# Minibinder mutations against a type II peptidyl carrier protein

The target was a type II peptidyl carrier protein from an unclassified Streptomyces.

Target sequence: MIGPLWREEPDMRGASWDARLEAIVRENCPHLDDDVSLTADDLLVDLGLDSLAMAAIVVQTEETFGFVFPDDELTAETFATMGTVWEAVSRLLATAR

Starting binder sequence: SSEAEELEREIEELEKEFLEKFKISKELIKLLQRFEAAKAAGEEEEAKEIDGVTEEEAKEMLAKNSEVPDEVLRFLLALKKKRKQ

This is the structural model for those sequences.
Amino acid sequence: MIGPLWREEPDMRGASWDARLEAIVRENCPHLDDDVSLTADDLLVDLGLDSLAMAAIVVQTEETFGFVFPDDELTAETFATMGTVWEAVSRLLATAR
Amino acid sequence: SSEAEELEREIEELEKEFLEKFKISKELIKLLQRFEAAKAAGEEEEAKEIDGVTEEEAKEMLAKNSEVPDEVLRFLLALKKKRKQ
């Protein structure tokens, strides 16, 4: 029995995010292979994100989730990984009620 | 050292420039969405020009505004990830 010798989840940004956000990211990164699983820590630029894709993702995310990113969230760090994008979206959704 | 402090200042300036161009790109994308909405509504004359700009001009403006700098974006993201360690 080996079960939980150590059952660390990889980190706990919860590796899961709203599927609509993932769809928005994949739609705007056409070089992202369909068979590649996005992890919370993969750098999106290594998967093909560029500045145009970032802007499109922001616009579509604002429309889909019903908030506006404040200037202090519009940073390279916010869009570094799926994990950081989802954390920002989650934070803004909680604020928007 | 003072060289490290100067590098950090340059990084912050690049981030500020990135934000300014990013906000312009958002407005251009929203303008392009207005073109798509006009076409979907059958407004063919509106779909040719909005606010004095054609769809092709808006696409060119967006591309030019975004050519700065996929390399700078990669640099900033890599540096920020390392600094968060």
């Amino acid at each position: 029995m080996i079960g939980p010798l150590w059952r660390e989840e990889p980190d706990m940004r919860g590796a899961s995010w709203d599927a609509r956000l993932e769809a928005i990211v994949r739609e705007n990164c056409p070089h992202l292979d369909d068979d590649v699983s996005l992890t919370a820590d993969d750098l999106l630029v290594d998967l093909g994100l560029d500045s145009l894709a970032m802007a499109a993702i922001v616009v579509q995310t604002e429309e889909t989730f019903g908030f506006v990113f404040p200037d202090d969230e519009l940073t390279a760090e916010t869009f570094a990984t799926m994990g950081t994008v989802w954390e920002a979206v989650s934070r803004l959704l909680a604020t928007a009620r | 050292s003072s060289e490290a402090e100067e590098l950090e200042r340059e990084i912050e300036e690049l981030e500020k420039e990135f934000l300014e161009k990013f906000k312009i790109s958002k407005e251009l994308i929203k303008l392009l969405q207005r073109f798509e909405a006009a076409k979907a509504a059958g407004e063919e004359e509106e779909a040719k020009e909005i606010d004095g700009v054609t769809e092709e001009e808006a696409k060119e403006m967006l591309a030019k505004n975004s050519e700065v700098p996929d390399e700078v974006l990669r640099f900033l993201l890599a540096l920020k990830k390392k600094r968060k360690q």

All structures and binding outcomes described here were computed, and none was measured.

1. The binder was changed from E to K at position 15 and K to R at position 16, both in helix 1, where neither residue had steady contact with the target. Predicted binding was improved, and this mutant became the running best. K15 grazed target E77, while R16 stayed clear. Binder K30 gained contact with target V59, and binder D70 stopped packing against target D50. A positive charge near E77 may have helped, but the mutations were not tested separately.

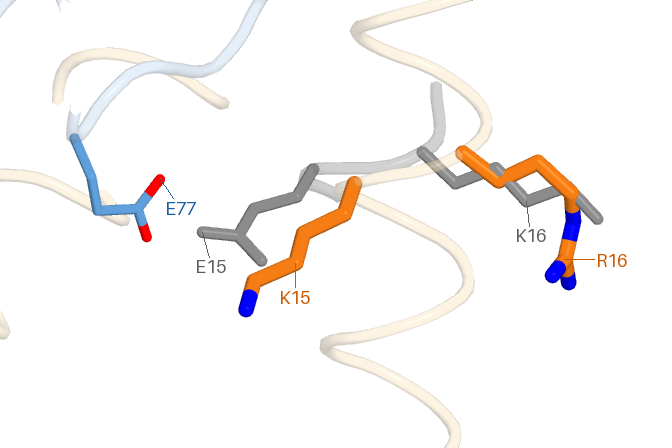
E to K at position 15 and K to R at position 16 with target E77, showing old side chains in gray, new ones in orange and the target in blue. These views use one predicted model apiece and draw its polar contacts as dashes; the description keeps to bonds found in a majority of the models.

2. D to P at position 70 replaced a helix 3 residue that hydrogen-bonded to target S51, including its backbone, and sat near the like charge of target D50. The mutant ranked far lower and was dropped. P70 made no steady contact. Binder L19 lost target D71, and binder L73 and L76 lost target A76, although binder K80 gained a salt bridge to target E77. Losing the hydrogen bonds probably outweighed any relief from charge repulsion.

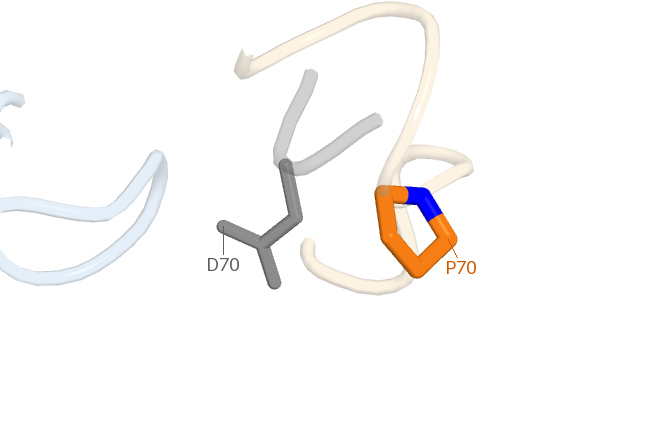
D to P at position 70, with the old binder overlaid on the new pose and no target residue near enough to draw.

3. This mutant combined Q to M at position 33 with L to V at position 73. Q33, in helix 1, had brushed target V59 and E63, while L73, in helix 3, lay against target D50 and A76. Predicted binding was greatly reduced, and neither mutation was kept. M33 rested on target V59, and V73 on target M54. The shorter, branched valine may have suited this helix and surface poorly, though its effect was not isolated.

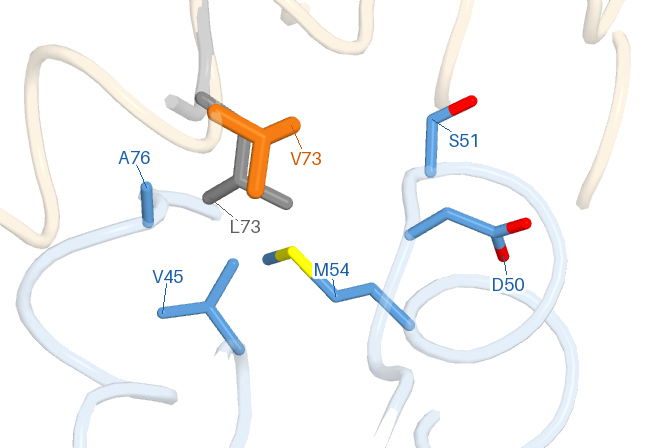
L to V at position 73, with target V45, D50, S51, M54 and A76.

4. In helix 1, F to H at position 18 came with L to M at position 19. F18 had contacted target M54 and T75, and L19 target D71 and L74. The mutant was expected to be a much weaker binder and was set aside. H18 moved to target S51, and M19 met target M54, L74 and T75. Helix 3 gained contacts, but binder K23 and K26 lost their salt bridges to target D71 and E62, suggesting an unfavorable shift of helix 1.

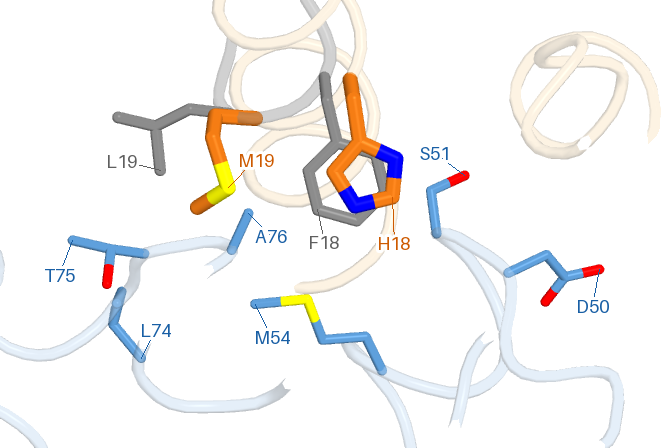
F to H at position 18 and L to M at position 19, with target S51, M54, L74 and T75.

5. F to L at position 18 was paired with F to V at position 22. F18 had touched target M54 and T75, while F22, a helical turn away, sat on the hydrophobic patch of target M54, A55, V58 and L74. The pair ranked far lower and was discarded. The binder could not be placed reliably, so its new contacts were unknown. The smaller side chains may have left the patch poorly covered.

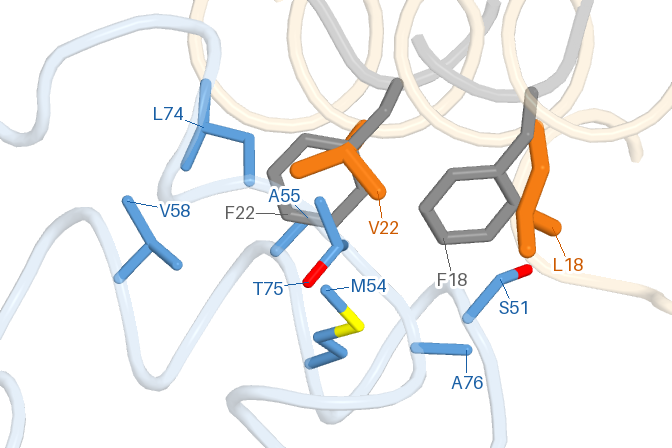
F to L at position 18 and F to V at position 22, with target M54, A55, V58, L74 and T75.

6. The mutations were L to V at position 19, L to S at position 73 and K to Y at position 80. On the target, L19 had contacted D71 and L74, L73 had met D50 and A76, and K80, in helix 3, had skimmed E77 and A80. Predicted binding was reduced, leaving the running best in place. V19 retained only target D71, and S73 made only glancing contacts. Y80 reached target L43 and A80, and binder K15 formed a salt bridge with target E77. These gains apparently did not offset the loss of leucine bulk.

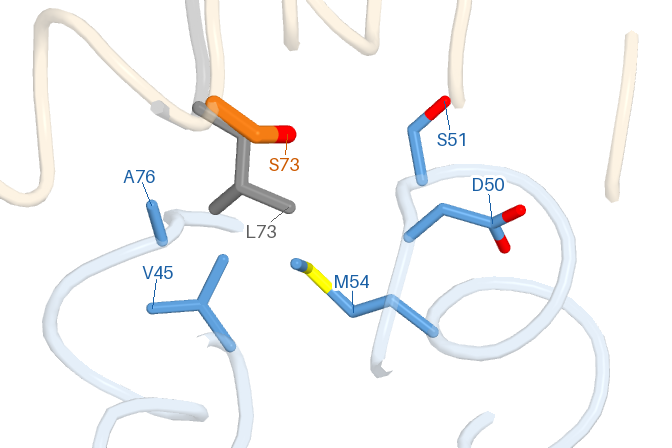
L to S at position 73, with target V45, D50, S51, M54 and A76.

7. This mutant carried F to H at position 22, D to N at position 70 and K to I at position 81. F22 had covered the hydrophobic patch, D70 had hydrogen-bonded to target S51, and K81, in helix 3, had touched target L43 and formed a salt bridge with target D46. It ranked far lower and was not kept. No dependable binding position emerged. A polar ring on the patch or the removal of the salt bridge could have been responsible.

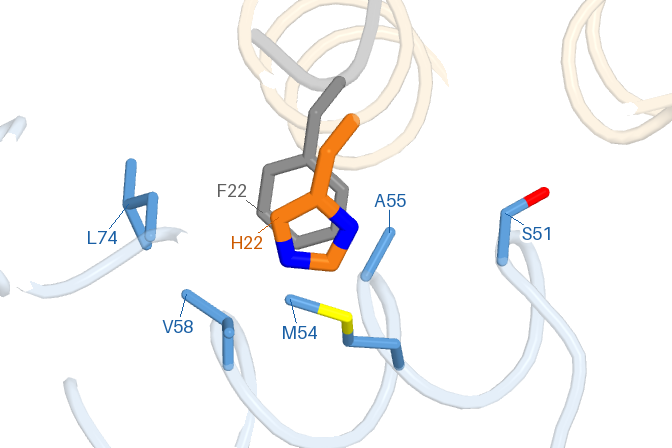
F to H at position 22, with target S51, M54, A55, V58 and L74.

8. F to Y at position 18 and L to F at position 73 altered the residues lying on target M54 and T75 and on target D50 and A76, respectively. The mutant was expected to be a weaker binder and was dropped. Y18 only brushed the target, while F73 met target M54 and A76. Binder I29, S66 and L76 lost contacts with target L52, S51 and A76, respectively, so the added bulk may have disturbed the surrounding fit.

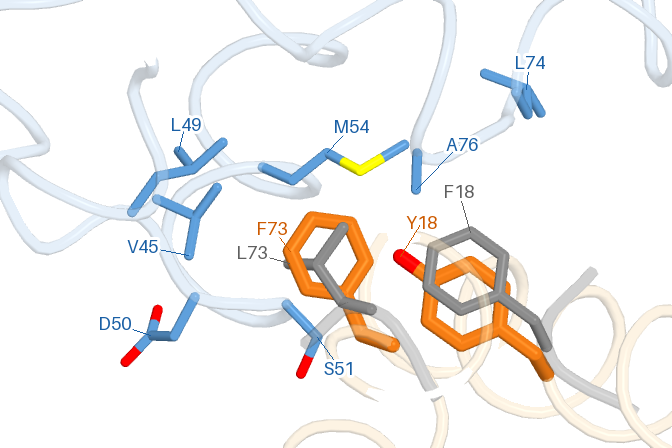
F to Y at position 18 and L to F at position 73, with target D50, S51, M54, L74 and A76.

9. K to N at position 84 changed a residue near the end of helix 3 that had no steady target contact. Predicted binding was essentially unchanged, and the running best stood. N84 also stayed off the target, which probably explained the lack of effect.

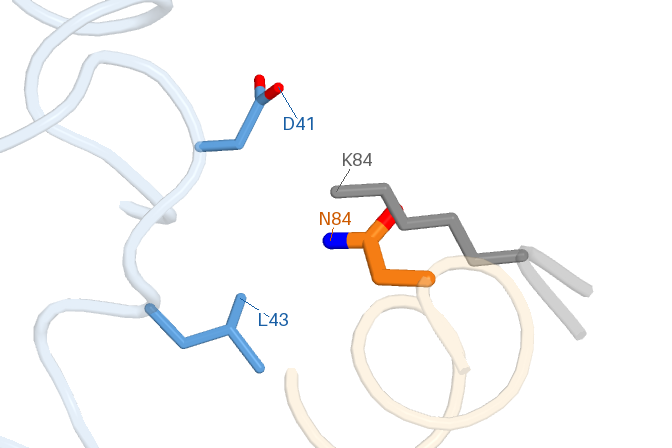
K to N at position 84, with target D41 and L43.

10. In helix 3, L to W at position 62 accompanied L to F at position 77. L62 had rested on target L52, and L77 on target V45, A76 and A80. The mutant ranked far lower and was discarded. Its placement on the target was uncertain. One or both aromatic rings may have been too large for spaces that accommodated leucine.

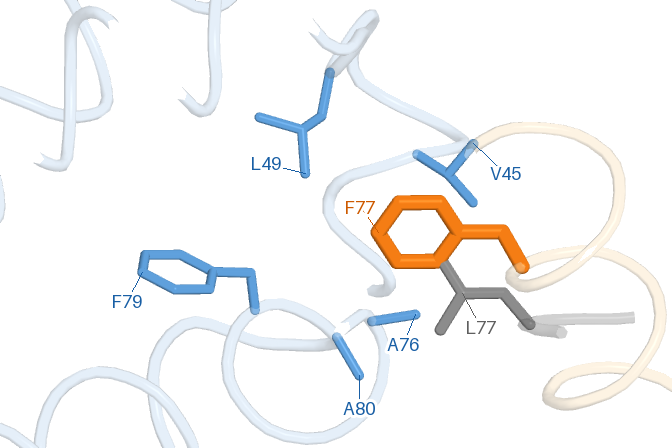
L to F at position 77, with target V45, L49, A76, F79 and A80.

11. Q to R at position 33 was combined with D to Y at position 70. Q33 had lightly touched target V59 and E63, and D70 had hydrogen-bonded to target S51. Predicted binding was sharply reduced, so neither mutation was retained. No reliable complex was available to explain this, although a bulky tyrosine may have been unable to reproduce the bonds to S51.

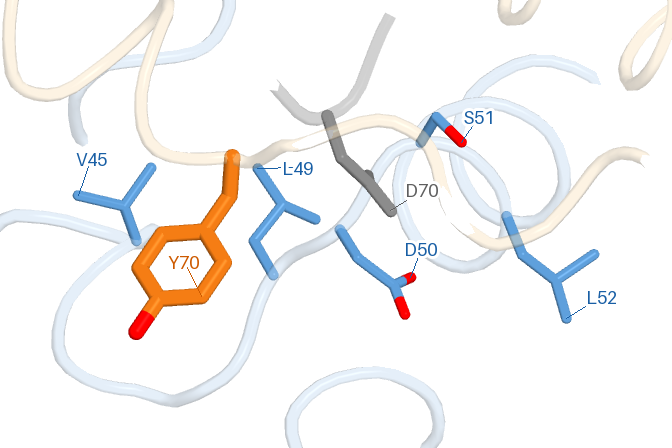
D to Y at position 70, with target V45, L49, D50, S51 and L52.

12. The mutations were L to Y at position 19, L to F at position 76 and L to I at position 77. L19 had lain against target D71 and L74, L76 against target A76, and L77 against target V45, A76 and A80. Expected to be a far weaker binder, the mutant was set aside. It could not be positioned with confidence. Larger or differently branched side chains may have spoiled the fit, but no single mutation could be blamed.

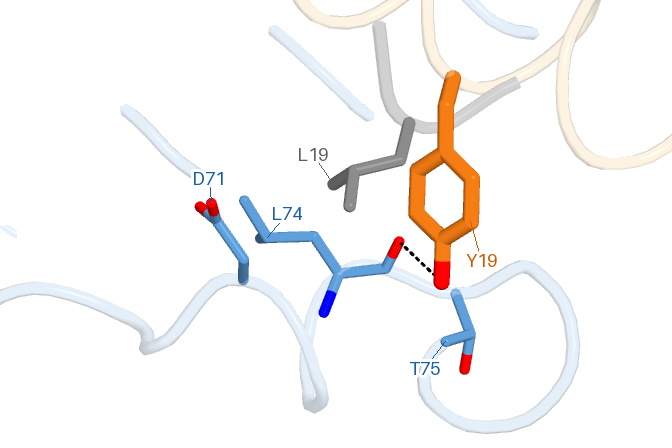
L to Y at position 19, with target D71, L74 and T75.

13. This mutant combined K to M at position 23, K to G at position 26 and D to S at position 70. In helix 1, K23 and K26 had formed salt bridges with target D71 and E62, and K26 also lay along target V58 and V59. D70 had bonded to target S51. The mutant ranked far lower and was dropped. Its contacts could not be established. Removing the positive charges was a plausible cause, and glycine may also have loosened the helix.

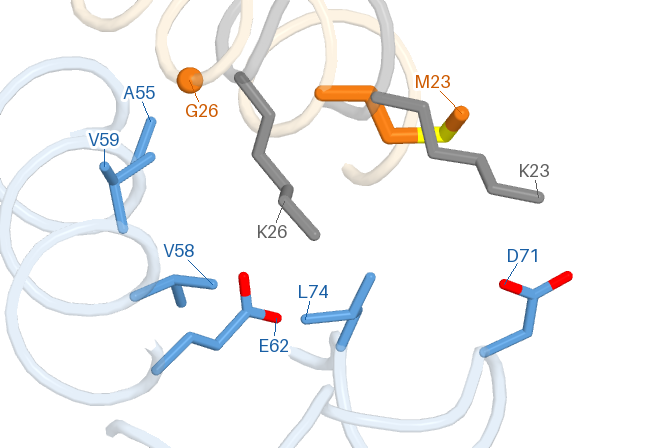
K to M at position 23 and K to G at position 26, with target V58, V59, E62 and D71.

14. F to Y at position 18 came with L to M at position 73 and K to Y at position 84. F18 had contacted target M54 and T75, L73 target D50 and A76, and K84 nothing steadily. Predicted binding was reduced, and the running best remained. Y18 only skimmed target M54 and A76, M73 met target D50, S51 and M54, and Y84 stayed clear. Binder I29 lost target L52, as in mutant 8, hinting that the added hydroxyl at position 18 fitted poorly, although position 73 changed both times.

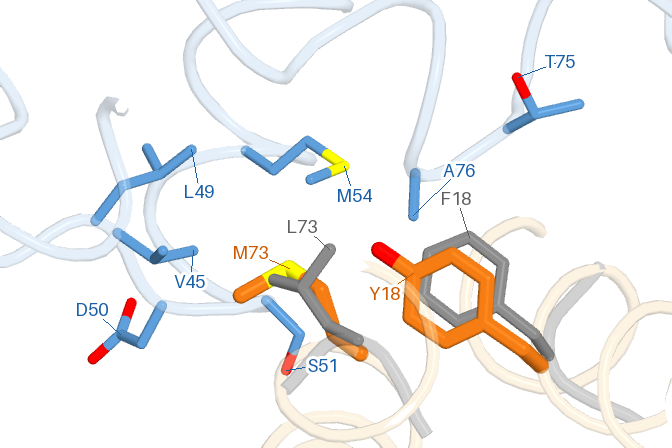
F to Y at position 18 and L to M at position 73, with target D50, S51, M54, T75 and A76.

15. P to F at position 69 replaced a helix 3 residue that had only grazed target S51. Predicted binding was greatly improved, and the mutant became the running best. F69 lay against S51. Binder F18, F22 and L73 gained target A76, F79 and M54, respectively, while L73 lost target D50 and A76, and binder L76 lost target A76. The ring probably covered more surface than proline and may have let the helix 1 phenylalanines settle more deeply.

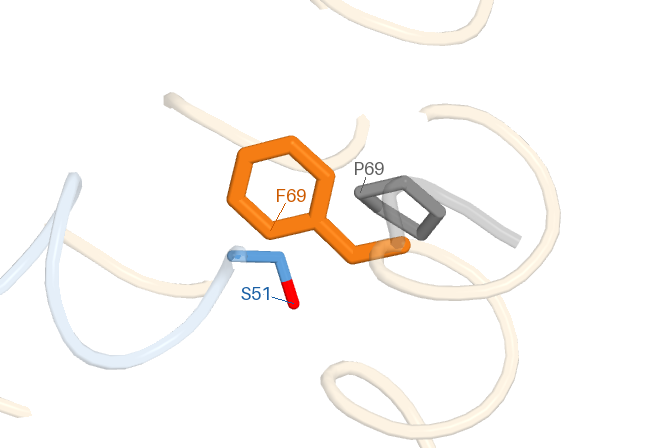
P to F at position 69, with target S51.

16. Q to H at position 33 changed the residue in light contact with target V59 and E63. The mutant ranked about level with the running best and was not adopted. H33 formed a hydrogen bond to E63, which may have added little because water competes for such bonds.

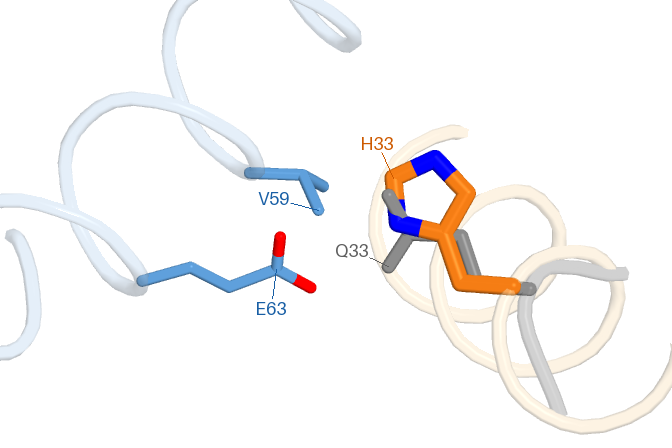
Q to H at position 33, with target V59 and E63.

17. Helix 1 received K to Y at position 15, F to Y at position 22 and K to L at position 30. K15 by then had no steady contact, F22 covered the hydrophobic patch including target F79, and K30 rested on target V59. The mutant was expected to be a much weaker binder and was discarded. No trustworthy arrangement of the complex emerged. Burying a hydroxyl at position 22 may have been costly, though the other mutations could have contributed.

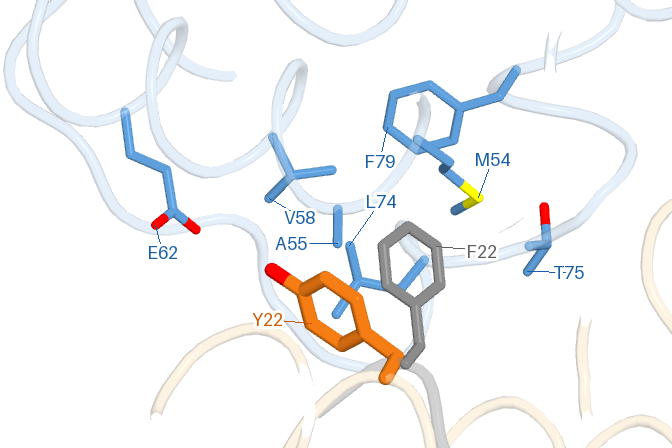
F to Y at position 22, with target M54, A55, V58, L74 and F79.

18. The mutations were S to A at position 25, Q to H at position 33 and D to Q at position 70. S25, in helix 1, had brushed target A55, Q33 had skimmed target V59 and E63, and D70 had bonded to target S51 beside the negative target D50. The mutant ranked higher and became the running best. A25 still brushed A55, and H33 rested on V59 and hydrogen-bonded to E63. Q70 kept the bonds to S51 and lay against D50. Binder L73 gained contact with S51, while binder S66 lost its backbone bond to it. Since H33 alone had changed little, relief of repulsion at position 70 was a likely reason, though alanine may also have steadied the helix.

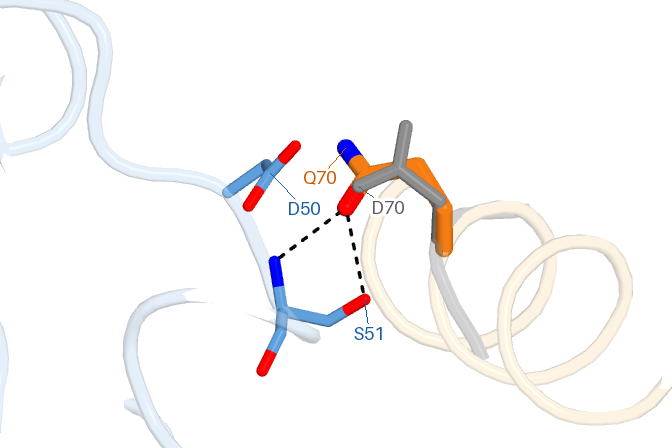
D to Q at position 70, with target D50 and S51.

19. E to V at position 49 altered a binder loop residue without steady target contact. Predicted binding was about the same, and the mutation was not carried forward. V49 likewise made no contact, so the position probably lay too far from the interface to matter.

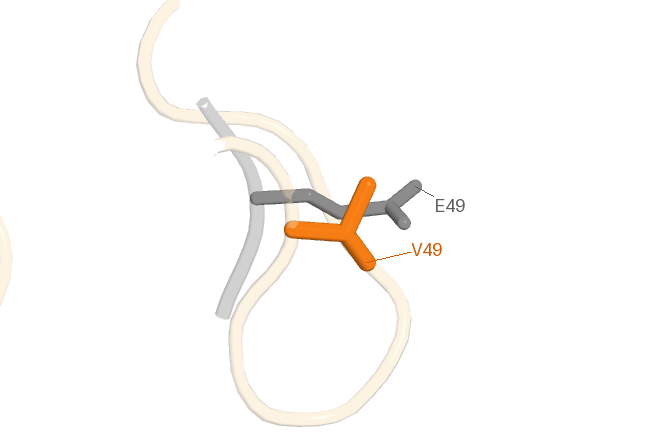
E to V at position 49, with no target residue near enough to draw.

The best design overall was mutant 18, which ranked far higher than the start and had a confidently predicted interface. It carried E to K at position 15, K to R at position 16, S to A at position 25, Q to H at position 33, P to F at position 69 and D to Q at position 70.

Final binder sequence: SSEAEELEREIEELKREFLEKFKIAKELIKLLHRFEAAKAAGEEEEAKEIDGVTEEEAKEMLAKNSEVFQEVLRFLLALKKKRKQ

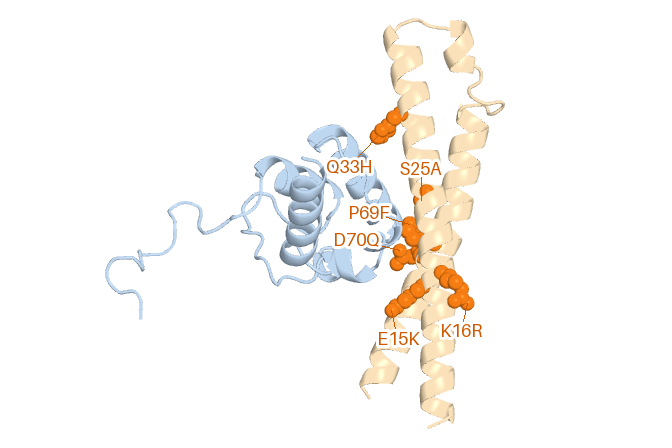
The final complex, with the target in pale blue, the binder in pale orange and side chains that differ from the start as orange spheres.

The predictions favored a hydrophobic face on binder helix 1, with F22 on target M54, A55, V58, L74 and F79, supported by F18, L19 and I29. Beside it, binder K23 and K26 supplied positive charges for target D71 and E62. On helix 3, they favored phenylalanine at position 69 against target S51, leucines at positions 62 and 73, and a side chain at position 70 that hydrogen-bonded to S51, apparently best as neutral glutamine next to target D50. Mutations at positions 49 and 84 made little difference. The predictions disfavored proline at position 70 and, on the evidence of combined mutations, smaller or more polar residues at positions 18 and 22, replacement of the interface leucines, and removal of the salt-bridging lysines.